# Tuning an antibody against a Bacteroidota four-helix bundle

The most distinctive residue of this site is a lysine near the target's C-terminus, whose amino group sits between two acidic side chains of the starting antibody, one from each chain. The target is a four-helix bundle protein from Bacteroidota, possibly one domain of a larger protein, and the binder is an antibody Fv. Every structure and every effect on binding here is computed by a predictive model, not measured.

Target sequence: MHNYQELKIWQEGRKLVKEIYLISAGFPKEEMYGLTSQIRRAAVSVPSNIAEETGRASDVEFQRFLDFALGSLFELETQTILANDLEYLKTEDFERVSLMIKSLIKMIVKFKSIL

Starting design: VH: EVQLVQSGAEVKKPGASVKVSCKASGYTFAYHIIYWVRQAPGQGLEWIGEILPVNDNTNFNEKFKSRATLTVDTSTSTAYLELSSLRSEDTAVYYCARNATFDYWGQGTLVTVSS VL: DIQMTQSPSSLSASVGDRVTITCKASQNVQYGLAWFQQKPGKAPKGLIYSATRLYSGVPSRFSGSGSGTDFTLTISSLQPEDFATYYCQQAISDPITFGQGTKVEIK

Here is the predicted structure of the unmutated complex.
């Protein structure tokens, strides 16, 4: 098992990806190459950037990839808000995913501070 | 250069509420978690809760969860702790601190609860 | 909850002495342990973070060691300004917890 798979931030990123795929499956087919593709790409980038850091020799590189993951989370949060504005999401799904995103942002910020 | 400056001492009666402020300067306020701890006279340190300013995400020690409210004002770089239903046991110095390592501390705010 | 237990609760030492304070965590906290110094009437001040790293401006006579559950703060040559209470802290797992403190008195 790789070291990054033991990180709670990676595990929560993985759960978030699953949730984004589930809620975006209900988006209009017209969005297949629009918002659906964009939101899924942003979600996948989160755990992907966390996994990239485990190959780095220095804390500086590690923090850089965590910053990339944070950037993806802010992008994802924006896209989730846009999807809600367009009425693509049930209220309960929007609230659940929004909380997951905000919590993971704080978890990554917290993890960065102890490096 | 990093500073956390807290509001002045408070004297309260049991059952009242208190709101302590913590003004931050010298760093990017939005992306560093603010922690609140307290220290009763002659006692050790006790964690109350934490808030991430960029998205208002919070966690609390269960002991305080029903009575504590954490907020931020990012336009003034100020964090707030409000503690309600005060008891004499809440007499303590209340501190704000930055990051999970508590790398910078406010000067403390004495809250005295007396009948 | 992860309990942090410090030893000793207090000690008296002379200027120039080597002082060692220990902290045991009830669960593995990896390297996620910090040490703080608090003088009477003052806010705590960070000494060591991530078990071994000095905060900026902390004299080199302070050092930290350990990982997992057993940690040590060492003052290699005690100075008069080191009279204080020392706390360990973990922030890996909520709730954040502190040791009960070790009071260092200088003779």
């Amino acid at each position: 098992m790789h070291n990054y798979q033991e990180l709670k931030i990676w595990q929560e990123g993985r759960k978030l990806v699953k949730e984004i795929y589930l809620i975006s499956a209900g988006f209009p087919k017209e969005e297949m190459y629009g918002l659906t593709s964009q939101i899924r790409r942003a979600a996948v980038s989160v755990p992907s950037n966390i996994a990239e850091e485990t190959g780095r020799a220095s804390d500086v590189e590690f923090q850089r990839f965590l910053d990339f993951a944070l950037g993806s989370l802010f992008e994802l949060e924006t896209q989730t808000i846009l999807a809600n504005d367009l009425e693509y999401l049930k209220t309960e799904d929007f609230e659940r995913v929004s909380l997951m995103i905000k919590s993971l942002i704080k978890m990554i910020v917290k993890f960065k501070s102890i490096l | 250069e990093v500073q956390l400056v807290q509001s002045g001492a408070e004297v309260k009666k049991p059952g009242a509420s208190v709101k302590v402020s913590c003004k931050a300067s010298g760093y990017t306020f939005a992306y560093h978690i603010i922690y609140w701890v307290r220290q009763a006279p002659g006692q050790g340190l006790e964690w109350i809760g934490e808030i991430l300013p960029v998205n208002d995400n919070t966690n609390f020690n269960e002991k305080f969860k029903s009575r504590a409210t954490l907020t931020v004002d990012t336009s003034t770089s100020t964090a707030y702790l409000e503690l309600s239903s005060l008891r004499s046991e809440d007499t303590a110095v209340y501190y704000c601190a930055r990051n999970a390592t508590f790398d910078y501390w406010g000067q403390g705010t004495l809250v005295t609860v007396s009948s | 909850d992860i309990q942090m237990t410090q030893s000793p609760s207090s000690l008296s030492a002379s200027v120039g002495d080597r002082v060692t304070i220990t902290c045991k965590a009830s669960q593995n906290v990896q390297y996620g342990l910090a040490w703080f110094q608090q003088k009477p009437g003052k806010a705590p001040k960070g000494l060591i973070y991530s078990a071994t790293r000095l905060y900026s401006g902390v004299p080199s006579r302070f050092s930290g060691s350990g990982s997992g559950t057993d940690f040590t703060l060492t003052i290699s040559s005690l100075q008069p300004e080191d009279f204080a209470t020392y706390y360990c802290q973990q922030a890996i797992s909520d709730p954040i917890t502190f040791g009960q403190g070790t009071k260092v008195e200088i003779k």

Binder residues are marked HC or LC, for heavy or light chain, and numbered sequentially along each chain. The lysine is target K110, which forms salt bridges with HC E50 and LC D94. It shares a helical face with target K102 and K106, both contacted by CDR-H2. The light chain meets the target's last residues, I114 and L115, and reaches across to its D59. Each step alters the template, meaning the best design so far.

## Step 1: HC 101

With T to N at position 101 of the HC, the predicted grip on the target is tighter than before. In CDR-H3, the threonine only grazes target S113 and I114, whereas the asparagine hydrogen-bonds to the backbone of S113. Carbonyls at the end of a helix often lack partners, which probably suits an amide that can reach them. HC E50 also gains packing against target K106. This variant becomes the template.

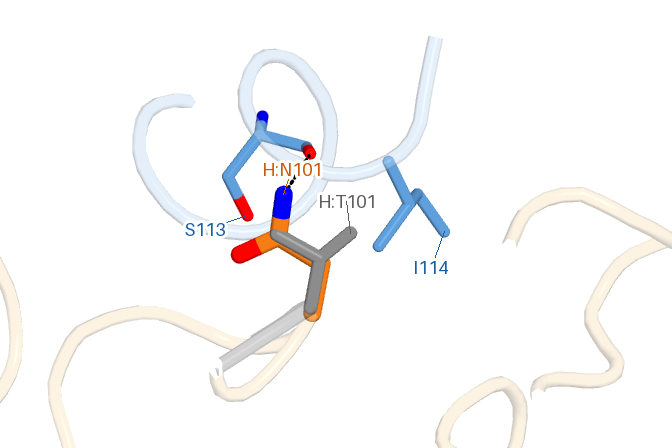
HC T to N at position 101 beside target S113 and I114, with the old side chain gray, the new one orange and target residues blue. Here and below, any dashes link polar atoms that lie close in one sampled model; the text follows the consensus of the predictions, so the two can differ.

## Step 2: HC 52 and HC 57

As for L to D at position 52 and N to E at position 57, both in the HC, the binder ends up binding far worse in the prediction. In the template, HC L52 lies against target I105 and K106, and HC N57 against target K102, S103 and K106. The model cannot place the variant reliably, so there are no new contacts to read. Acids look attractive beside lysines, but these positions cover the chains' hydrocarbon stems, where burying a charge may be costly. Either change could be responsible, and both are dropped.

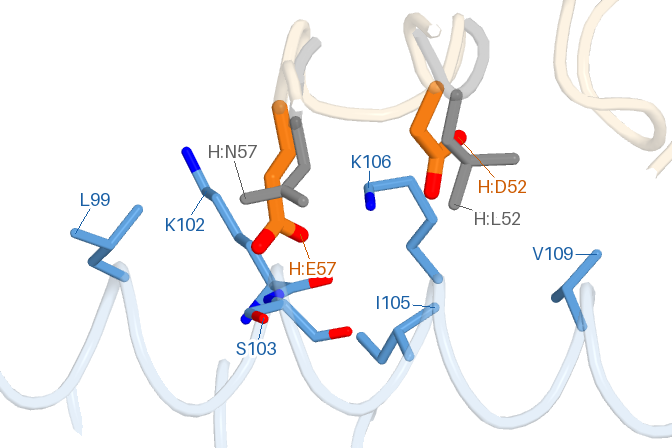
HC L to D at position 52 and N to E at position 57, laid onto the earlier pose near target K102, I105 and K106.

## Step 3: HC 55 and LC 30

After N to D at position 55 of the HC and Q to E at position 30 of the LC, modelled binding moves sharply downward from the template. HC N55 rests against target K102 and hydrogen-bonds to its backbone, while LC Q30 has no lasting contact. The variant has no trustworthy bound position. Aspartate cannot donate a hydrogen bond as asparagine does, which may matter, but the two changes are not separated. Neither is kept.

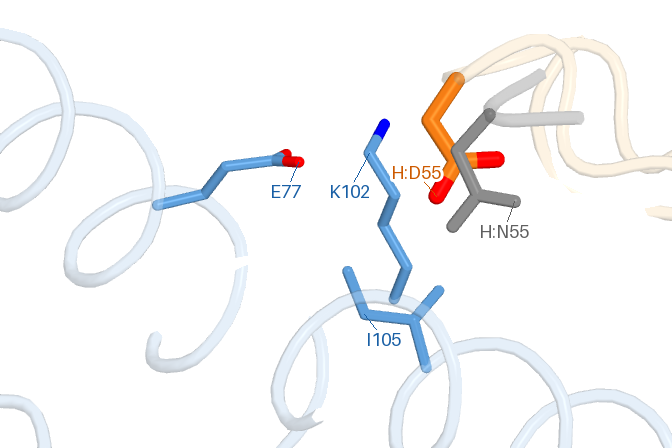
HC N to D at position 55, with target E77, K102 and I105.

## Step 4: HC 52

Grafting L to W at position 52 onto the template's HC is predicted to loosen its grip greatly. The leucine sits against target I105 and K106, and with tryptophan the model finds no convincing complex. The side chain is still largely nonpolar, so I suspect the double ring is too large for the space against the helix. The leucine stays.

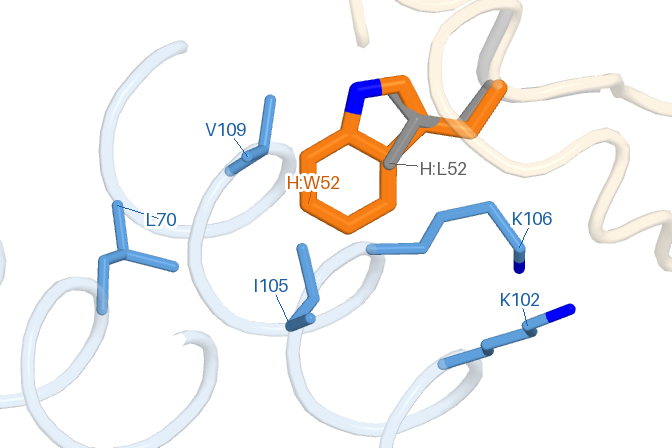
HC L to W at position 52, laid onto the earlier pose near target I105, K106 and V109.

## Step 5: HC 59 and HC 99

With N to Q at position 59 and N to H at position 99, both in the HC, the computed grip is looser than before. HC Q59 brushes target K106 just as the asparagine does, and HC H99 keeps the contact with target S113. The visible loss is next door, where HC A100 no longer leans on target K110. The ring may nudge CDR-H3, although I cannot assign the loss to either change. The template stands.

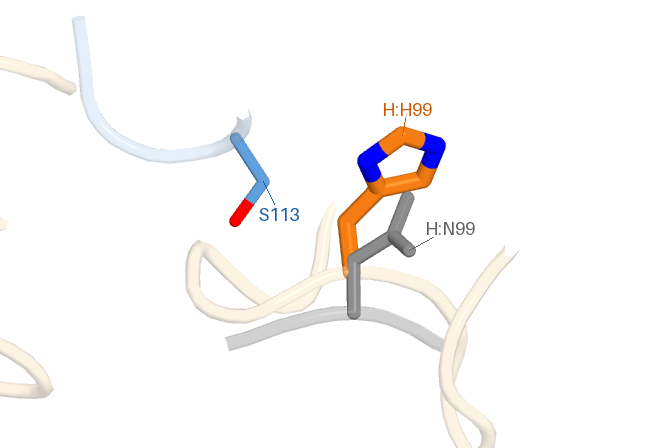
HC N to H at position 99, beside target S113.

## Step 6: HC 57 and LC 31

As for N to V at position 57 of the HC and Y to F at position 31 of the LC, the binder is predicted to end up binding better. HC V57 gives up the asparagine's contact with target S103 but stays against K102 and K106, offering their stems a nonpolar surface. In CDR-L1, the tyrosine has no persistent contact, whereas LC F31 settles against target F111 and I114. Losing the hydroxyl plausibly lets the ring enter that hydrophobic patch. The gain belongs to the pair, and both enter the template.

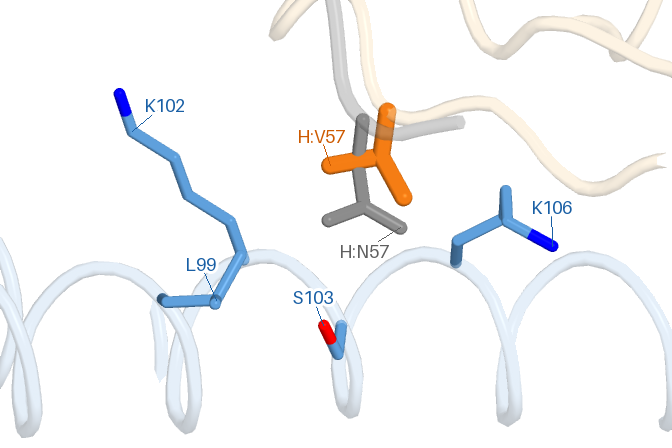
HC N to V at position 57, with target K102, S103 and K106.

## Step 7: HC 50

Per the model, binding after E to Y at position 50 of the HC moves steeply downward. The glutamate forms salt bridges with both target K106 and K110, and the tyrosine variant cannot be docked with any certainty. The likely reason is that two closely held lysines lose their shared counter-charge and meet a bulky ring instead. The glutamate stays.

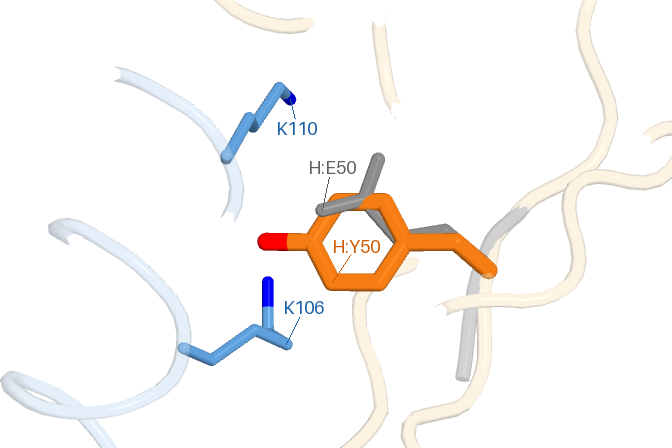
HC E to Y at position 50, laid onto the earlier pose beside target K106 and K110.

## Step 8: LC 30 and LC 53

Grafting Q to I at position 30 and R to K at position 53 onto the LC leaves the predicted grip about unchanged. Neither residue at LC 30 engages the target consistently. In CDR-L2, LC K53 keeps the salt bridge to target D59 but loses the arginine's packing there and its hydrogen bond to the backbone of target L115. Meanwhile HC Y35 gains contact with target K110. The retained positive charge may be what counts at LC 53. The pair is not adopted.

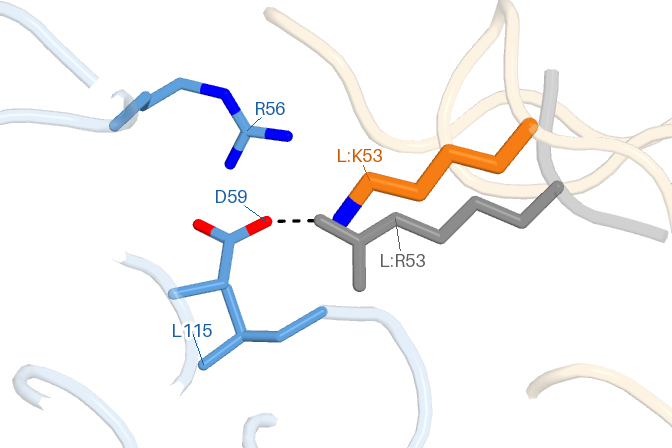
LC R to K at position 53, with target R56, D59 and L115.

## Step 9: HC 102

With F to L at position 102 of the HC, the modelled grip is no tighter or looser than before. Although this position is in CDR-H3, neither side chain holds a contact with the target, which fits the neutral result. The template keeps its phenylalanine.

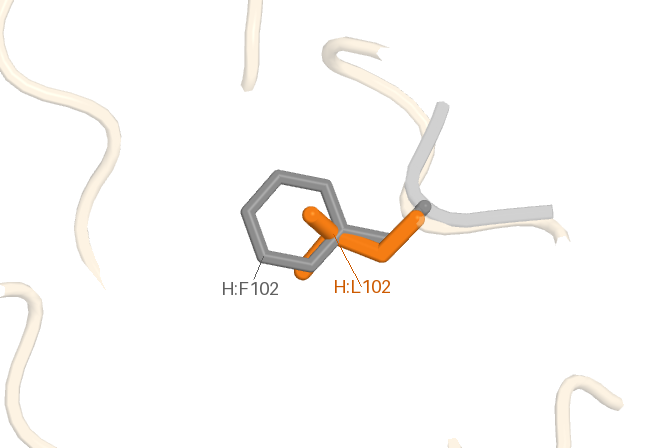
HC F to L at position 102, with no target residue close enough to draw.

## Step 10: HC 52 and HC 99

As for L to F at position 52 and N to E at position 99, both in the HC, the binder is expected to bind about as well as before. HC F52 keeps the contact with target K106 and trades I105 for V109, so a single ring apparently fits where tryptophan does not. HC E99 only skims target S113, which the asparagine sits firmly against. HC Y35 gains target K110, while LC S50 loses its hydrogen bond to the backbone of target I114. Gains and losses may cancel, and neither change is kept.

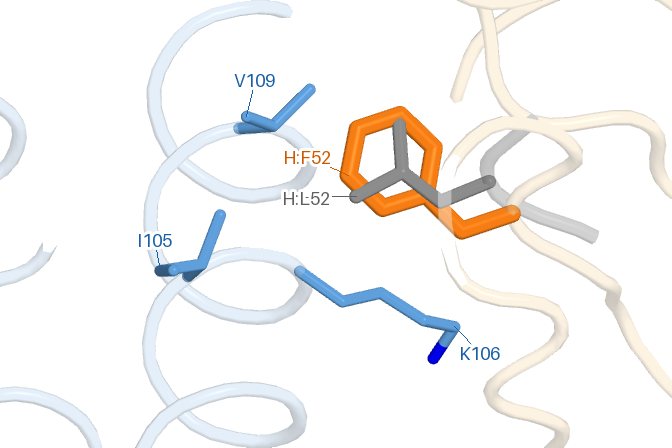
HC L to F at position 52, with target I105, K106 and V109.

## Step 11: LC 30

After Q to I at position 30 of the LC, this time alone, predicted binding moves neither up nor down. The glutamine has no regular partner, and the isoleucine just brushes the target's histidine H2, probably burying too little surface to matter. The template is unchanged.

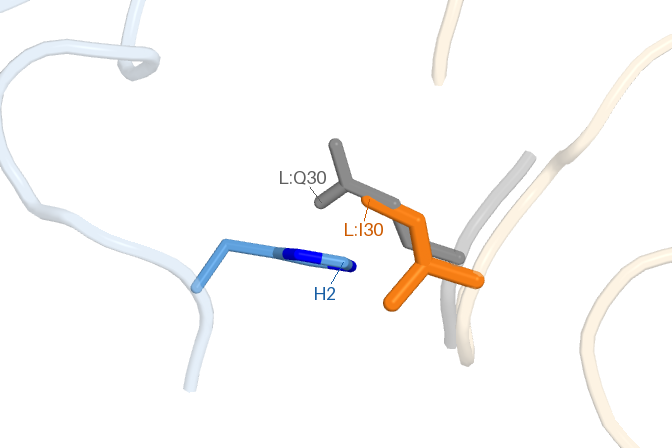
LC Q to I at position 30, near target H2.

## Step 12: HC 54 and LC 53

Grafting V to L at position 54 of the HC and R to K at position 53 of the LC onto the template improves its predicted grip. The valine makes no sustained contact, but the longer HC L54 reaches target F74, a natural partner for an aliphatic side chain. LC K53 again keeps only the salt bridge to target D59, and HC Y35 again meets target K110. The F74 contact is what differs from step 8 and offers a plausible explanation, but the leucine is not tried alone. Both changes enter the template.

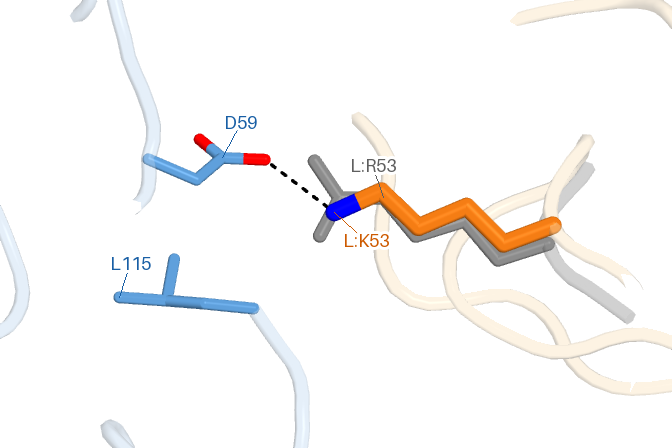
LC R to K at position 53, with target D59 and L115.

## Step 13: LC 92

With I to L at position 92 of the LC, the computed grip is much the same as before. In CDR-L3, the isoleucine grazes target I114, and the leucine grazes both F111 and I114. Swapping isomers at the rim of this patch seems to bury little extra surface, and the change is not kept.

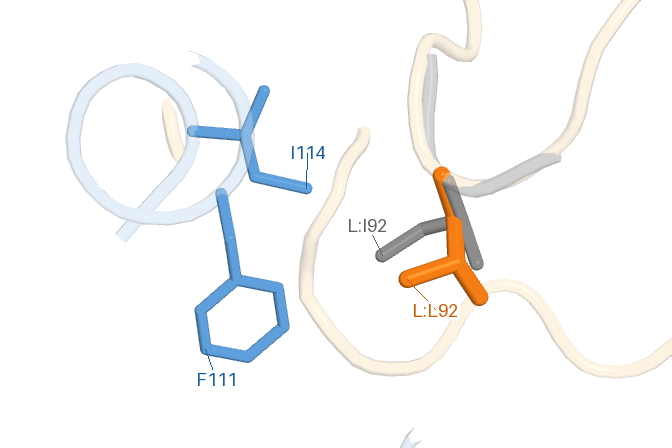
LC I to L at position 92, beside target F111 and I114.

## Step 14: HC 33 and LC 92

As for I to L at position 33 of the HC and I to L at position 92 of the LC, the modelled binder ends up binding about as well as before. In CDR-H1, HC L33 covers target K106, V109 and K110 just as the isoleucine does, and LC 92 stays in light contact with target I114. HC Y35 loses target K110 at no evident cost. The template stands.

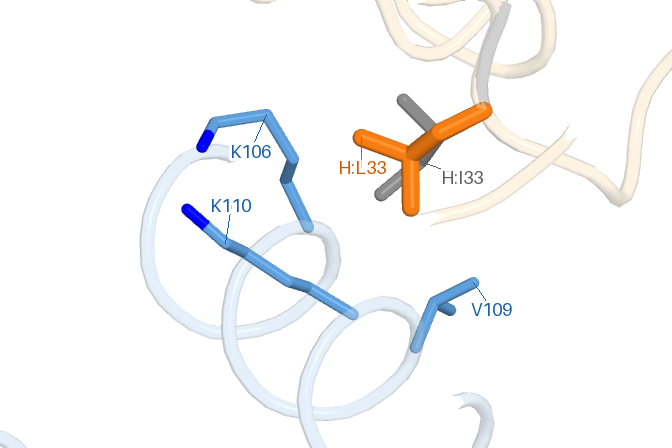
HC I to L at position 33, with target K106, V109 and K110.

## Step 15: LC 96

Per the model, binding after I to T at position 96 of the LC moves neither up nor down. The isoleucine's faint contact with target K110 disappears, and HC Y35 and E50 also lose packing against that lysine. No salt bridge is lost, which may explain the tolerance. The isoleucine stays.

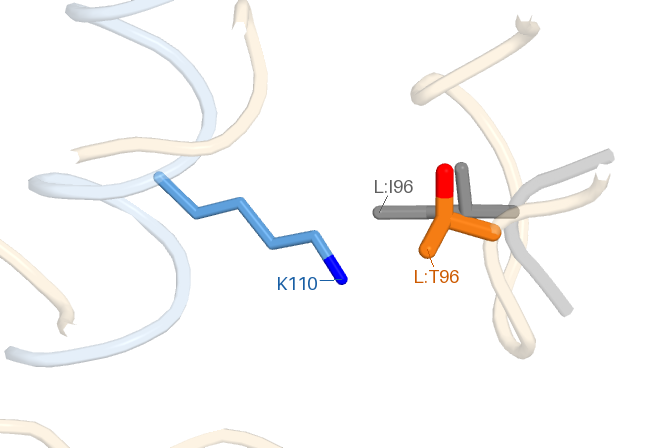
LC I to T at position 96, near target K110.

## Step 16: HC 33

Grafting I to L at position 33 alone onto the HC leaves the predicted grip essentially unchanged. Both isomers lie across target K106, V109 and K110, and HC Y35 again loses K110. As in step 14, the surface seems to accept either aliphatic shape. The change is not adopted.

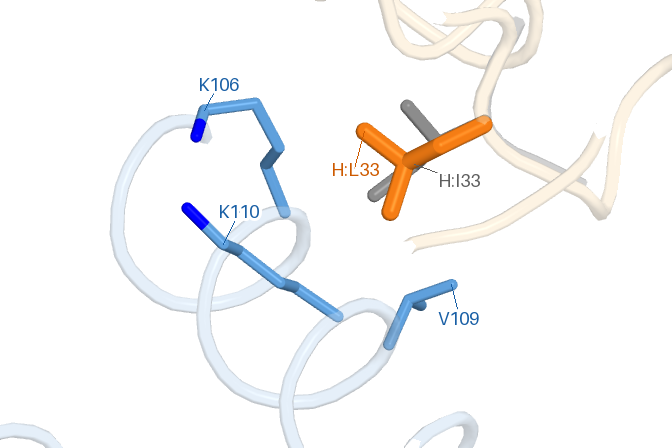
HC I to L at position 33 as a single change, with target K106, V109 and K110.

## Step 17: LC 33 and LC 92

With L to V at position 33 and I to L at position 92, both in the LC, the predicted grip is no tighter or looser than before. Neither side chain at LC 33 engages the target. LC L92 sits more fully against target I114 than the isoleucine, and LC K53 gains a hydrogen bond to the backbone of target L115. The contacts do not explain why these additions bring no gain. Neither change is kept.

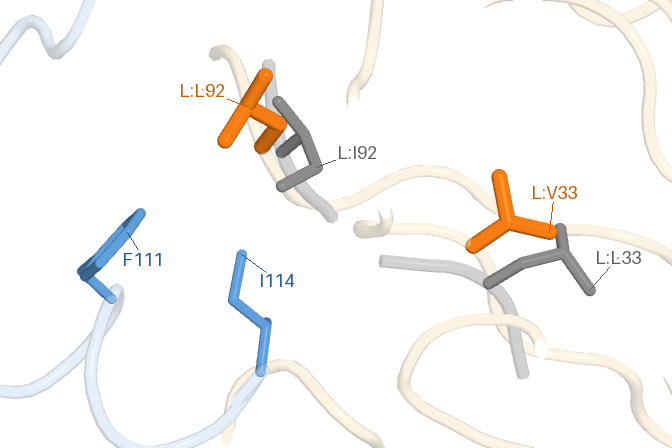
LC I to L at position 92 and L to V at position 33, with target F111 and I114.

## The final design

The best design is the template from step 12, carrying HC L54, V57 and N101 with LC F31 and K53. It is predicted to bind far better than the start, and the model is confident of its interface.

Final design: VH: EVQLVQSGAEVKKPGASVKVSCKASGYTFAYHIIYWVRQAPGQGLEWIGEILPLNDVTNFNEKFKSRATLTVDTSTSTAYLELSSLRSEDTAVYYCARNANFDYWGQGTLVTVSS VL: DIQMTQSPSSLSASVGDRVTITCKASQNVQFGLAWFQQKPGKAPKGLIYSATKLYSGVPSRFSGSGSGTDFTLTISSLQPEDFATYYCQQAISDPITFGQGTKVEIK

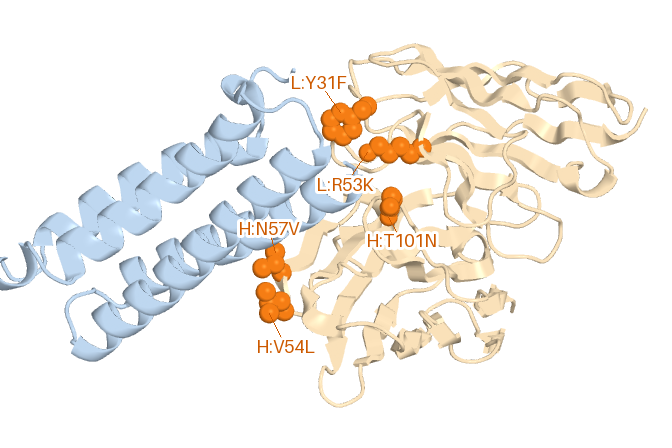
The whole final complex, with the target pale blue, the binder pale orange and side chains that differ from the start as orange spheres.

## What this target wants

The predictions favor meeting the target's lysines with charge at their tips and nonpolar surface along their stems. HC E50 pairs with target K106 and K110, and LC D94, never varied here, also pairs with K110. The stems and neighboring V109 suit isoleucine or leucine at HC 33, leucine or perhaps phenylalanine at HC 52, and valine at HC 57.

Around that core, the favored design uses asparagines at HC 55 and HC 101 to bond to the backbone of target K102 and S113, with LC S50 doing the same at I114. It places a positive side chain at LC 53 opposite target D59, a leucine at HC 54 against target F74, and a phenylalanine at LC 31 against the target's hydrophobic C-terminus. The last two are supported only as members of paired changes.

The predictions argue against tyrosine in place of HC E50 and tryptophan at HC 52. They also disfavor, as pairs, acids at HC 52 and 57, acids at HC 55 and LC 30, and HC Q59 with H99. The nonpolar swaps at LC 30, 33 and 92 and HC 102 offer little, and nearby lysines alone are no reason to add negative charge.